# Mutating a nanobody against a four helix bundle protein

The target is a four helix bundle protein from Flavobacteriaceae.

Target sequence: MRRHNFKKLQIWQEAMVLIDENYLLTSKLPDYEKYGLRTQMNRCSVSIASNISEGSSKGTDRHFLKYLDDSLGSAFEWETQLNVCHRQNFIEEELFLKLEDQVKKVQCKISNFMDSLDPDK

Starting nanobody, numbered sequentially along the chain: QVQLVESGGGLVQPGGRLRLSCAASGFTDPIDAMQWYRQSPGTERELVAAIEMEDDETDYGDSVKGRFTISRDNAKTTVYLEMNSLKPEDTATYYCSAMDSVIRYWGRGTQVTVSS

Modelled complex:
Amino acid sequence: MRRHNFKKLQIWQEAMVLIDENYLLTSKLPDYEKYGLRTQMNRCSVSIASNISEGSSKGTDRHFLKYLDDSLGSAFEWETQLNVCHRQNFIEEELFLKLEDQVKKVQCKISNFMDSLDPDK
Amino acid sequence: QVQLVESGGGLVQPGGRLRLSCAASGFTDPIDAMQWYRQSPGTERELVAAIEMEDDETDYGDSVKGRFTISRDNAKTTVYLEMNSLKPEDTATYYCSAMDSVIRYWGRGTQVTVSS
């Protein structure tokens, strides 16, 4: 059953922008992180958006909320990975502050959308 | 301030018909989709019908398919649910829902009771 076109949701659109920023960042990581942070952050950033779209296909809001919770978890995981990049001096301070603010906004918007799906909360 | 106001509920005999209305107001962003949900005591709220406002594409829950029809007015601010061949199992509170690009909004609901 069709619920809503997920591409119209701001949470999906902003997650896609974050993926673009992630790939720009991870392409510049040291070669010794090719199979470490680069691979992990690429998968994690994609998971933020893919969980939104997959959840939108589910037959119930309960199932949708489960995938949205996974998306939110991926956004927190990615923030941790971004902080590791910062602590290892893989990212400049200005870009770090920008991306940390960006992922925090995505987290808040996902959480707000999740709350709106459950009218009893 | 966003409001969704349902009307048209009531008591009807099995096999009867009702028309529910939902008037939307106070939206600053475009409404992308509107839905009808229903809930009986002790159950989860279930999707009954949905309409996408851009192209009028519709969808229905399996238990109401062929009996219920969702539609809207030309101004895209009121959505309707035509309920035909009503059964006792259709007894529920019916809720209007609307989604913009940010969140989902809910109405307060209107009671439909199908009983002899």

All structures and outcomes here are computed rather than measured, so real binding may differ.

## CDR3 and the acidic CDR2 loop

Do M99N and R104N damage the interface of the starting nanobody, our first reference?

Prediction: Yes, binding likely suffers badly. M99 packs against target H4 and F113, while R104 forms a salt bridge with target D61 and rests on L117. The mutant has no reliable pose, perhaps because short, polar asparagines cannot replace that packing.

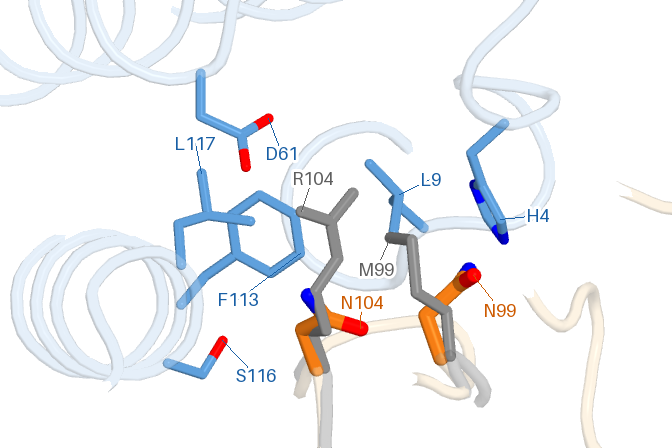
M99N and R104N overlaid on the reference pose near target H4, D61 and F113, with old side chains gray, new ones orange and target residues blue. Each close-up shows one of several predicted models, with close polar atoms joined by dashes; the text follows the consensus of the predictions, so the two can differ.

Is binding enhanced by E54K?

Prediction: No, it is greatly diminished. E54 pairs with target K8, so reversing its charge probably turns attraction into repulsion. No convincing pose remains.

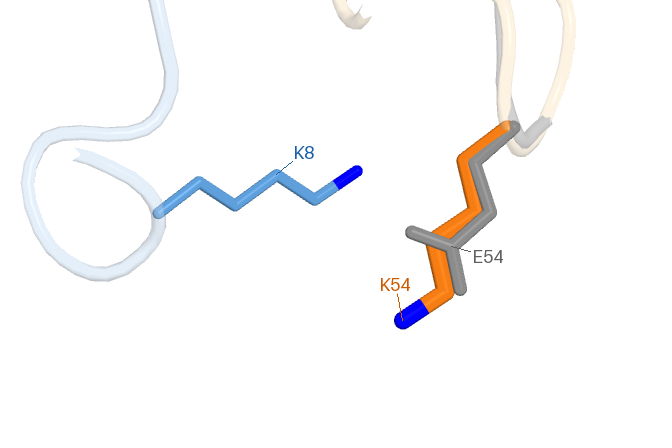
E54K overlaid on the reference pose beside target K8.

Is S101D bad news for binding?

Prediction: Yes, binding suffers severely. S101 hydrogen-bonds to target Q10 through both backbone and side chain. The mutant cannot be placed confidently, suggesting that a carboxylate fits poorly where the small hydroxyl sat.

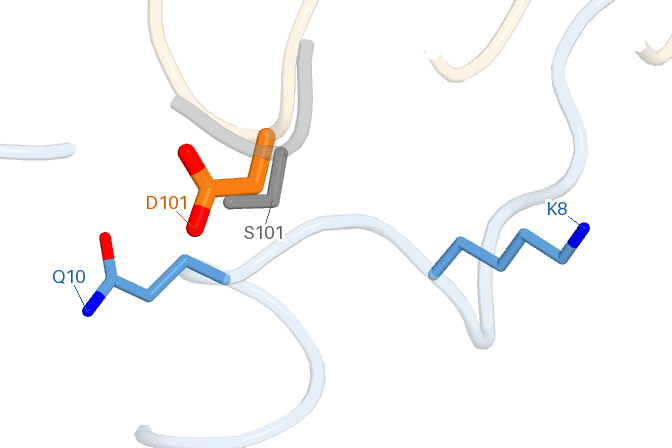
S101D with target K8 and Q10.

Is D59M with V102L beneficial, detrimental or neutral?

Prediction: Strongly detrimental. D59 touches target M1 and hydrogen-bonds to the R2 backbone, while V102 only grazes target Q10, N112 and F113. The mutant's pose is uncertain, and either mutation could be responsible.

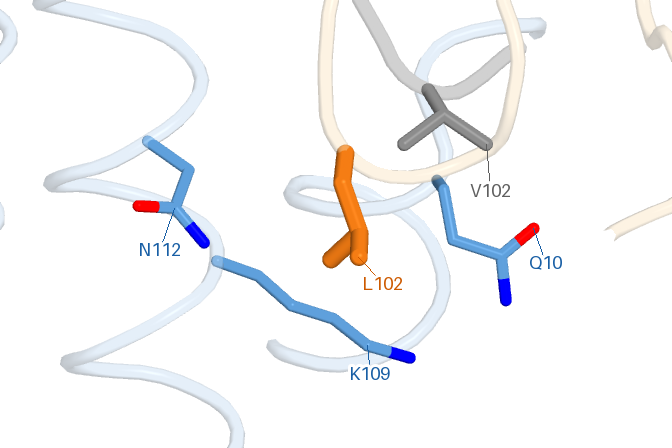
V102L with target Q10, K109 and N112.

## Around the target's N-terminal stretch

Would a mutant carrying D32T and A33V bind better or worse?

Prediction: Neither, it is about the same. In CDR1, T32 keeps the packing against target K8, and position 33 still makes no steady contact. Binder Y37 gains a hydrogen bond to target D61, but the reference stays.

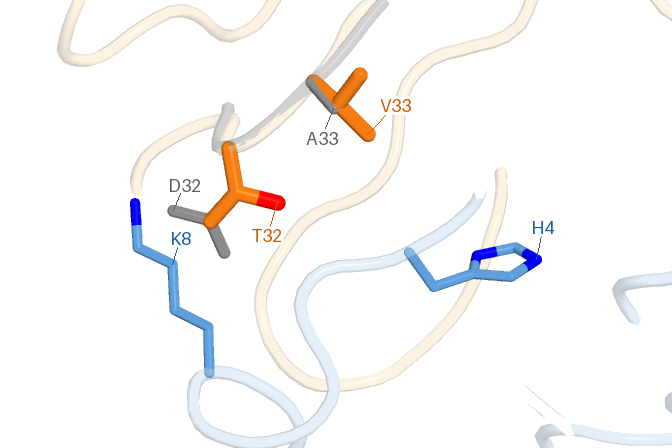
D32T and A33V with target H4 and K8.

Do E52D, I103L and R104E harm the interface?

Prediction: Yes, binding likely drops sharply. E52D shortens the partner of target R2, I103L reshapes a contact with target N112 and S116, and R104E puts an acid beside target D61. Repulsion may contribute, but there is no dependable pose to inspect.

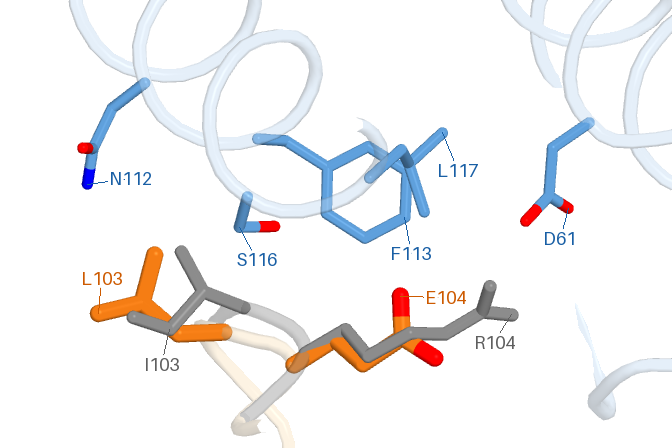
R104E and I103L overlaid on the reference pose near target D61, N112 and S116.

Do E57R, D59P and I103V strengthen binding?

Prediction: No, it is essentially unaltered. Target R2 loses its salt bridge from E57 and its backbone hydrogen bond from D59, so both look dispensable here. P59 still lies against target M1, and V103 against target S116.

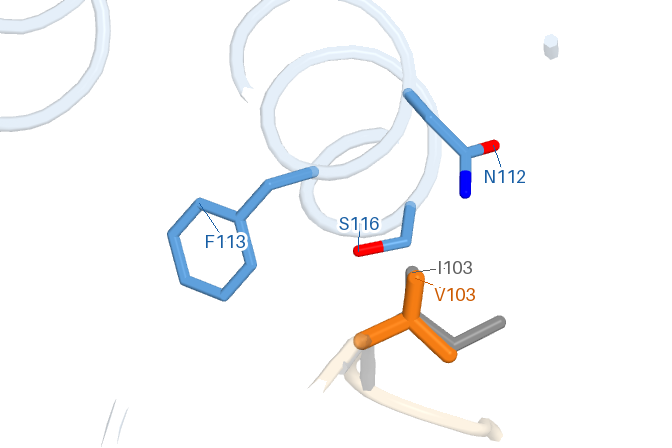
I103V with target N112, F113 and S116.

Do E52W, D59M and R104L spell trouble?

Prediction: Yes, binding suffers greatly. Hydrophobic side chains replace the charged partners of target R2 and D61, and no trustworthy pose emerges. The individual effects cannot be separated.

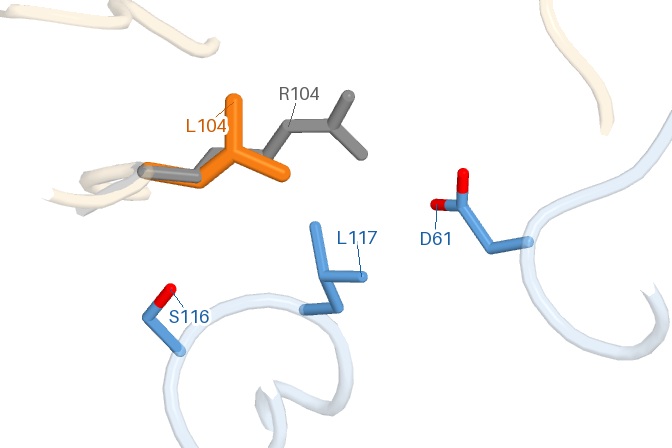
R104L overlaid on the reference pose near target D61, S116 and L117.

Which label fits E52K with V102T: beneficial, detrimental or neutral?

Prediction: Highly detrimental. V102 makes only glancing contact, whereas E52 forms a salt bridge with target R2. A lysine facing that arginine is the likelier problem, though the mutant's placement is unresolved.

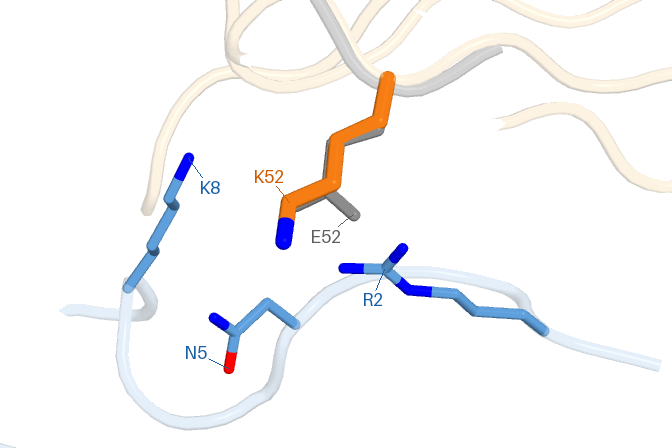
E52K overlaid on the reference pose near target R2, N5 and K8.

Does D32L bind better or worse than the reference?

Prediction: Better, binding improves. Leucine keeps the contact with target K8, plausibly suiting the lysine's hydrocarbon stem. The pose also shifts: binder Y37 hydrogen-bonds to target D61 and binder R45 pairs with target D120, while some packing against target M1, H4 and N112 is lost. This mutant becomes the reference.

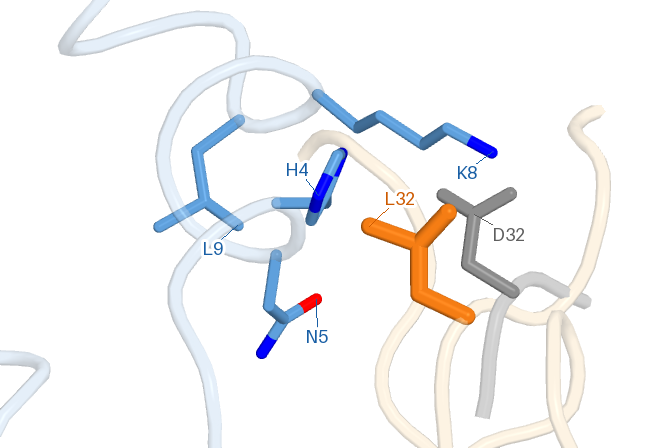
D32L with target H4, N5, K8 and L9.

## CDR3 and the target's helices

Do L32W, M99W and S101Y damage the interface?

Prediction: Yes, binding likely suffers heavily. L32 meets target K8, M99 meets target L9 and F113, and S101 bonds backbone to backbone with target Q10. Bulky aromatics may crowd these sites, and the mutant finds no credible pose.

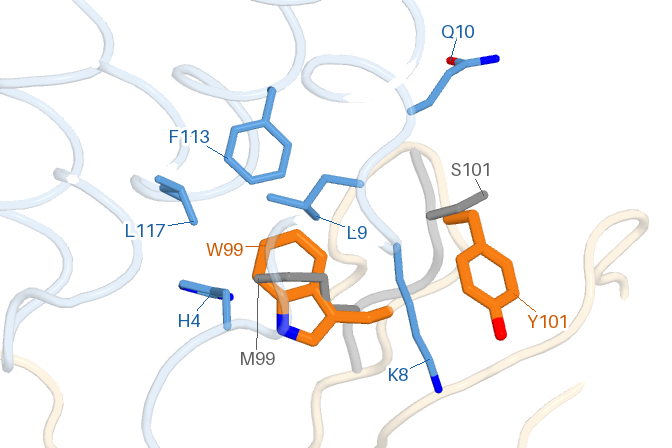
M99W and S101Y with target L9, Q10 and F113.

Is binding enhanced by A33T, A50P and I103Q?

Prediction: Yes, it is enhanced. Q103 keeps the packing against target S116. Positions 33 and 50, previously without steady contacts, now brush target N5 and R2 respectively, and binder E52 and E57 settle against target R2. No single mutation can claim the gain, and all three enter the reference.

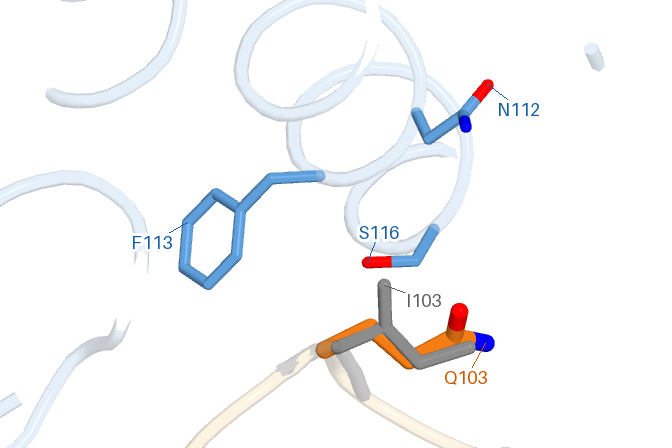
I103Q with target N112, F113 and S116.

Is V102F bad news?

Prediction: Yes, binding suffers. Phenylalanine leans on target Q10 just as valine does, so the contacts do not explain the drop.

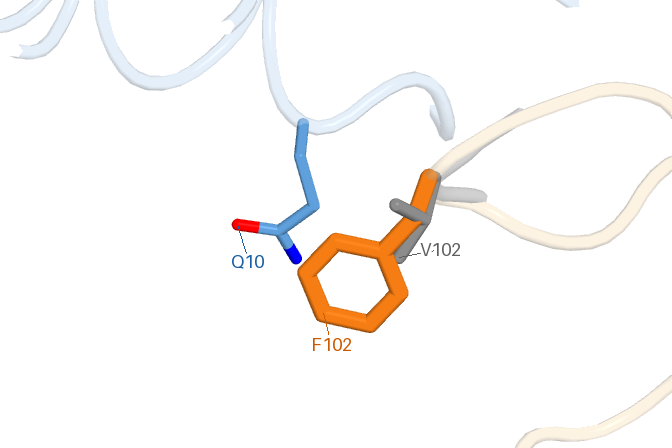
V102F beside target Q10.

Is E54D with R104H beneficial, detrimental or neutral?

Prediction: Detrimental. D54 keeps the salt bridge to target K8 and adds a hydrogen bond to target N5. H104 trades the bridge to target D61 for packing against target F113, and binder E52 and E57 stop packing against target R2. Which change matters is unclear.

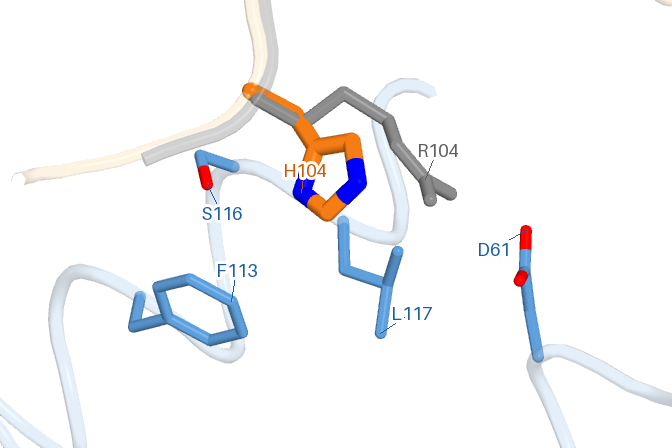
R104H with target D61, F113, S116 and L117.

Would V102T with R104Y bind better or worse?

Prediction: Better, binding improves. T102 stays against target Q10. Y104 gives up the bridge to target D61 but covers target F113, S116 and L117, keeping the backbone hydrogen bond to S116. Binder M99 and W106 gain packing, while E52, E57 and Q103 lose some. Histidine reached the same residues, so tyrosine's larger ring may fit them better, though neither was tested alone. Both mutations join the reference.

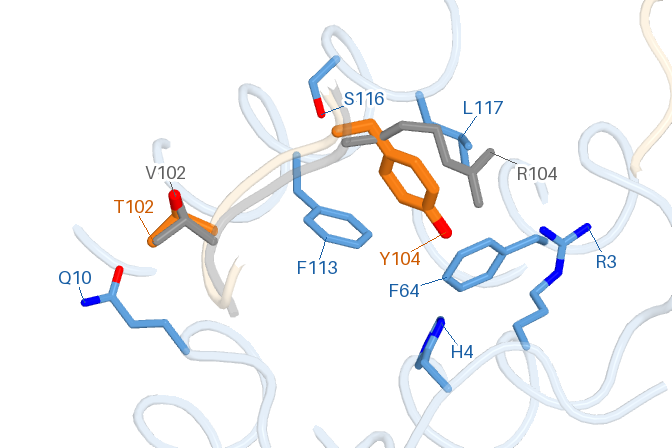
R104Y and V102T with target Q10, F113, S116 and L117.

## The loops facing target R2, H4 and K8

Do L32Y and T33D hurt the interface?

Prediction: Yes, binding likely falls steeply. Y32 still meets target K8, and position 33 remains peripheral. Farther away, binder R45 loses its bridge to target D120, and binder W106 its packing against target L117 and P119, suggesting that CDR1 influences how the framework sits.

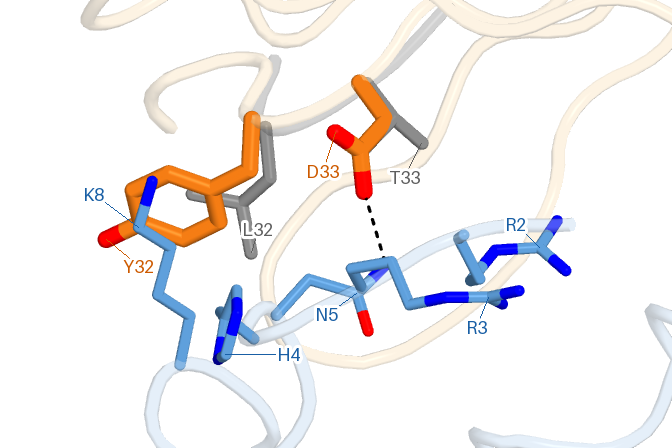
L32Y and T33D with target H4, N5 and K8.

Do E57K and M99L enhance binding?

Prediction: No, it is essentially unchanged. Leucine preserves methionine's packing against target H4, L9 and F113. E57 has no steady contact in this reference, and lysine there seems tolerated despite the like charge of nearby target R2.

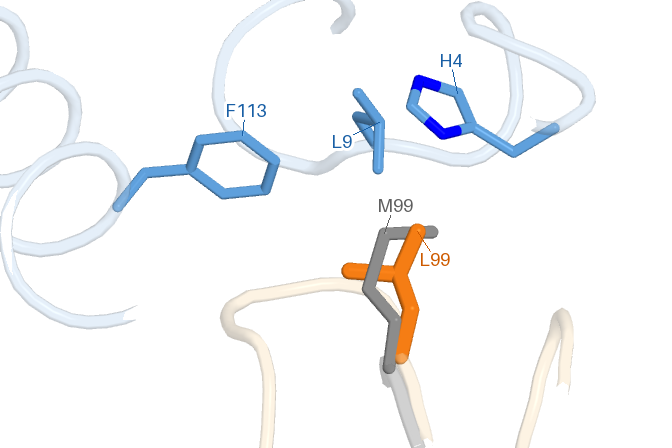
M99L with target H4, L9 and F113.

Are E54R and D59N bad news for binding?

Prediction: Yes, binding weakens. R54 rests on target N5 instead of pairing with K8, and N59 loses the hold on target M1 and the R2 backbone. Given E54K and the tolerated D59P mutant, the lost salt bridge is the likelier cause.

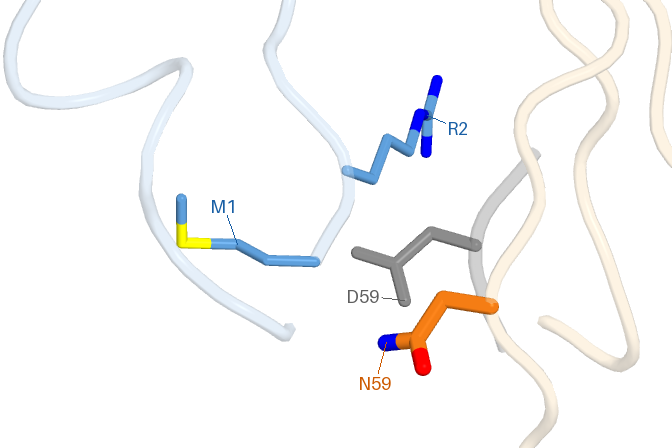
D59N with target M1 and R2.

## The whole interface

The best design carries D32L, A33T, A50P, V102T, I103Q and R104Y. It has a confidently modelled interface and is predicted to bind far better than the start.

Final sequence: QVQLVESGGGLVQPGGRLRLSCAASGFTDPILTMQWYRQSPGTERELVAPIEMEDDETDYGDSVKGRFTISRDNAKTTVYLEMNSLKPEDTATYYCSAMDSTQYYWGRGTQVTVSS

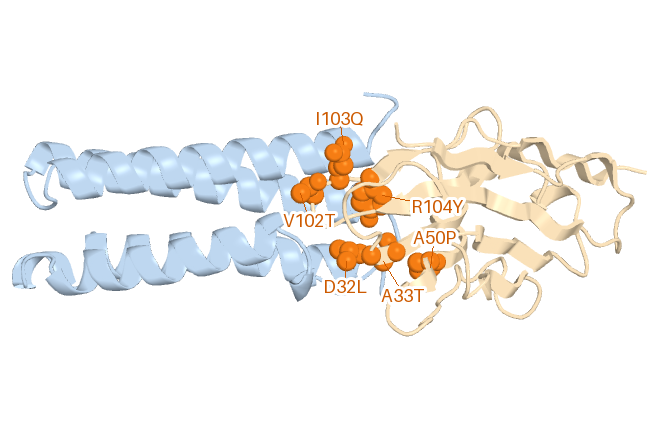
The final complex, with the target pale blue, the binder pale orange and mutated side chains as orange spheres.

Along the target's basic N-terminal stretch, the predictions favor glutamates at binder positions 52 and 54, paired with target R2 and K8, and leucine at 32 against K8. In CDR3, they favor methionine or leucine at 99 against target H4, L9 and F113, serine at 101 and a compact residue at 102 beside target Q10, and tyrosine at 104 (tested with T102) across target F113, S116 and L117. Framework residues Y37, E44, R45, L47 and W106 also make contacts, but were never mutated.

Binder positions 57, 59 and 103 accept some substitutions. The predictions argue against positive charge at 54, aspartate at 101 and phenylalanine at 102. With less certainty, since these mutations came in groups, they also discourage replacing E52 or putting large aromatics at 32, 99 and 101.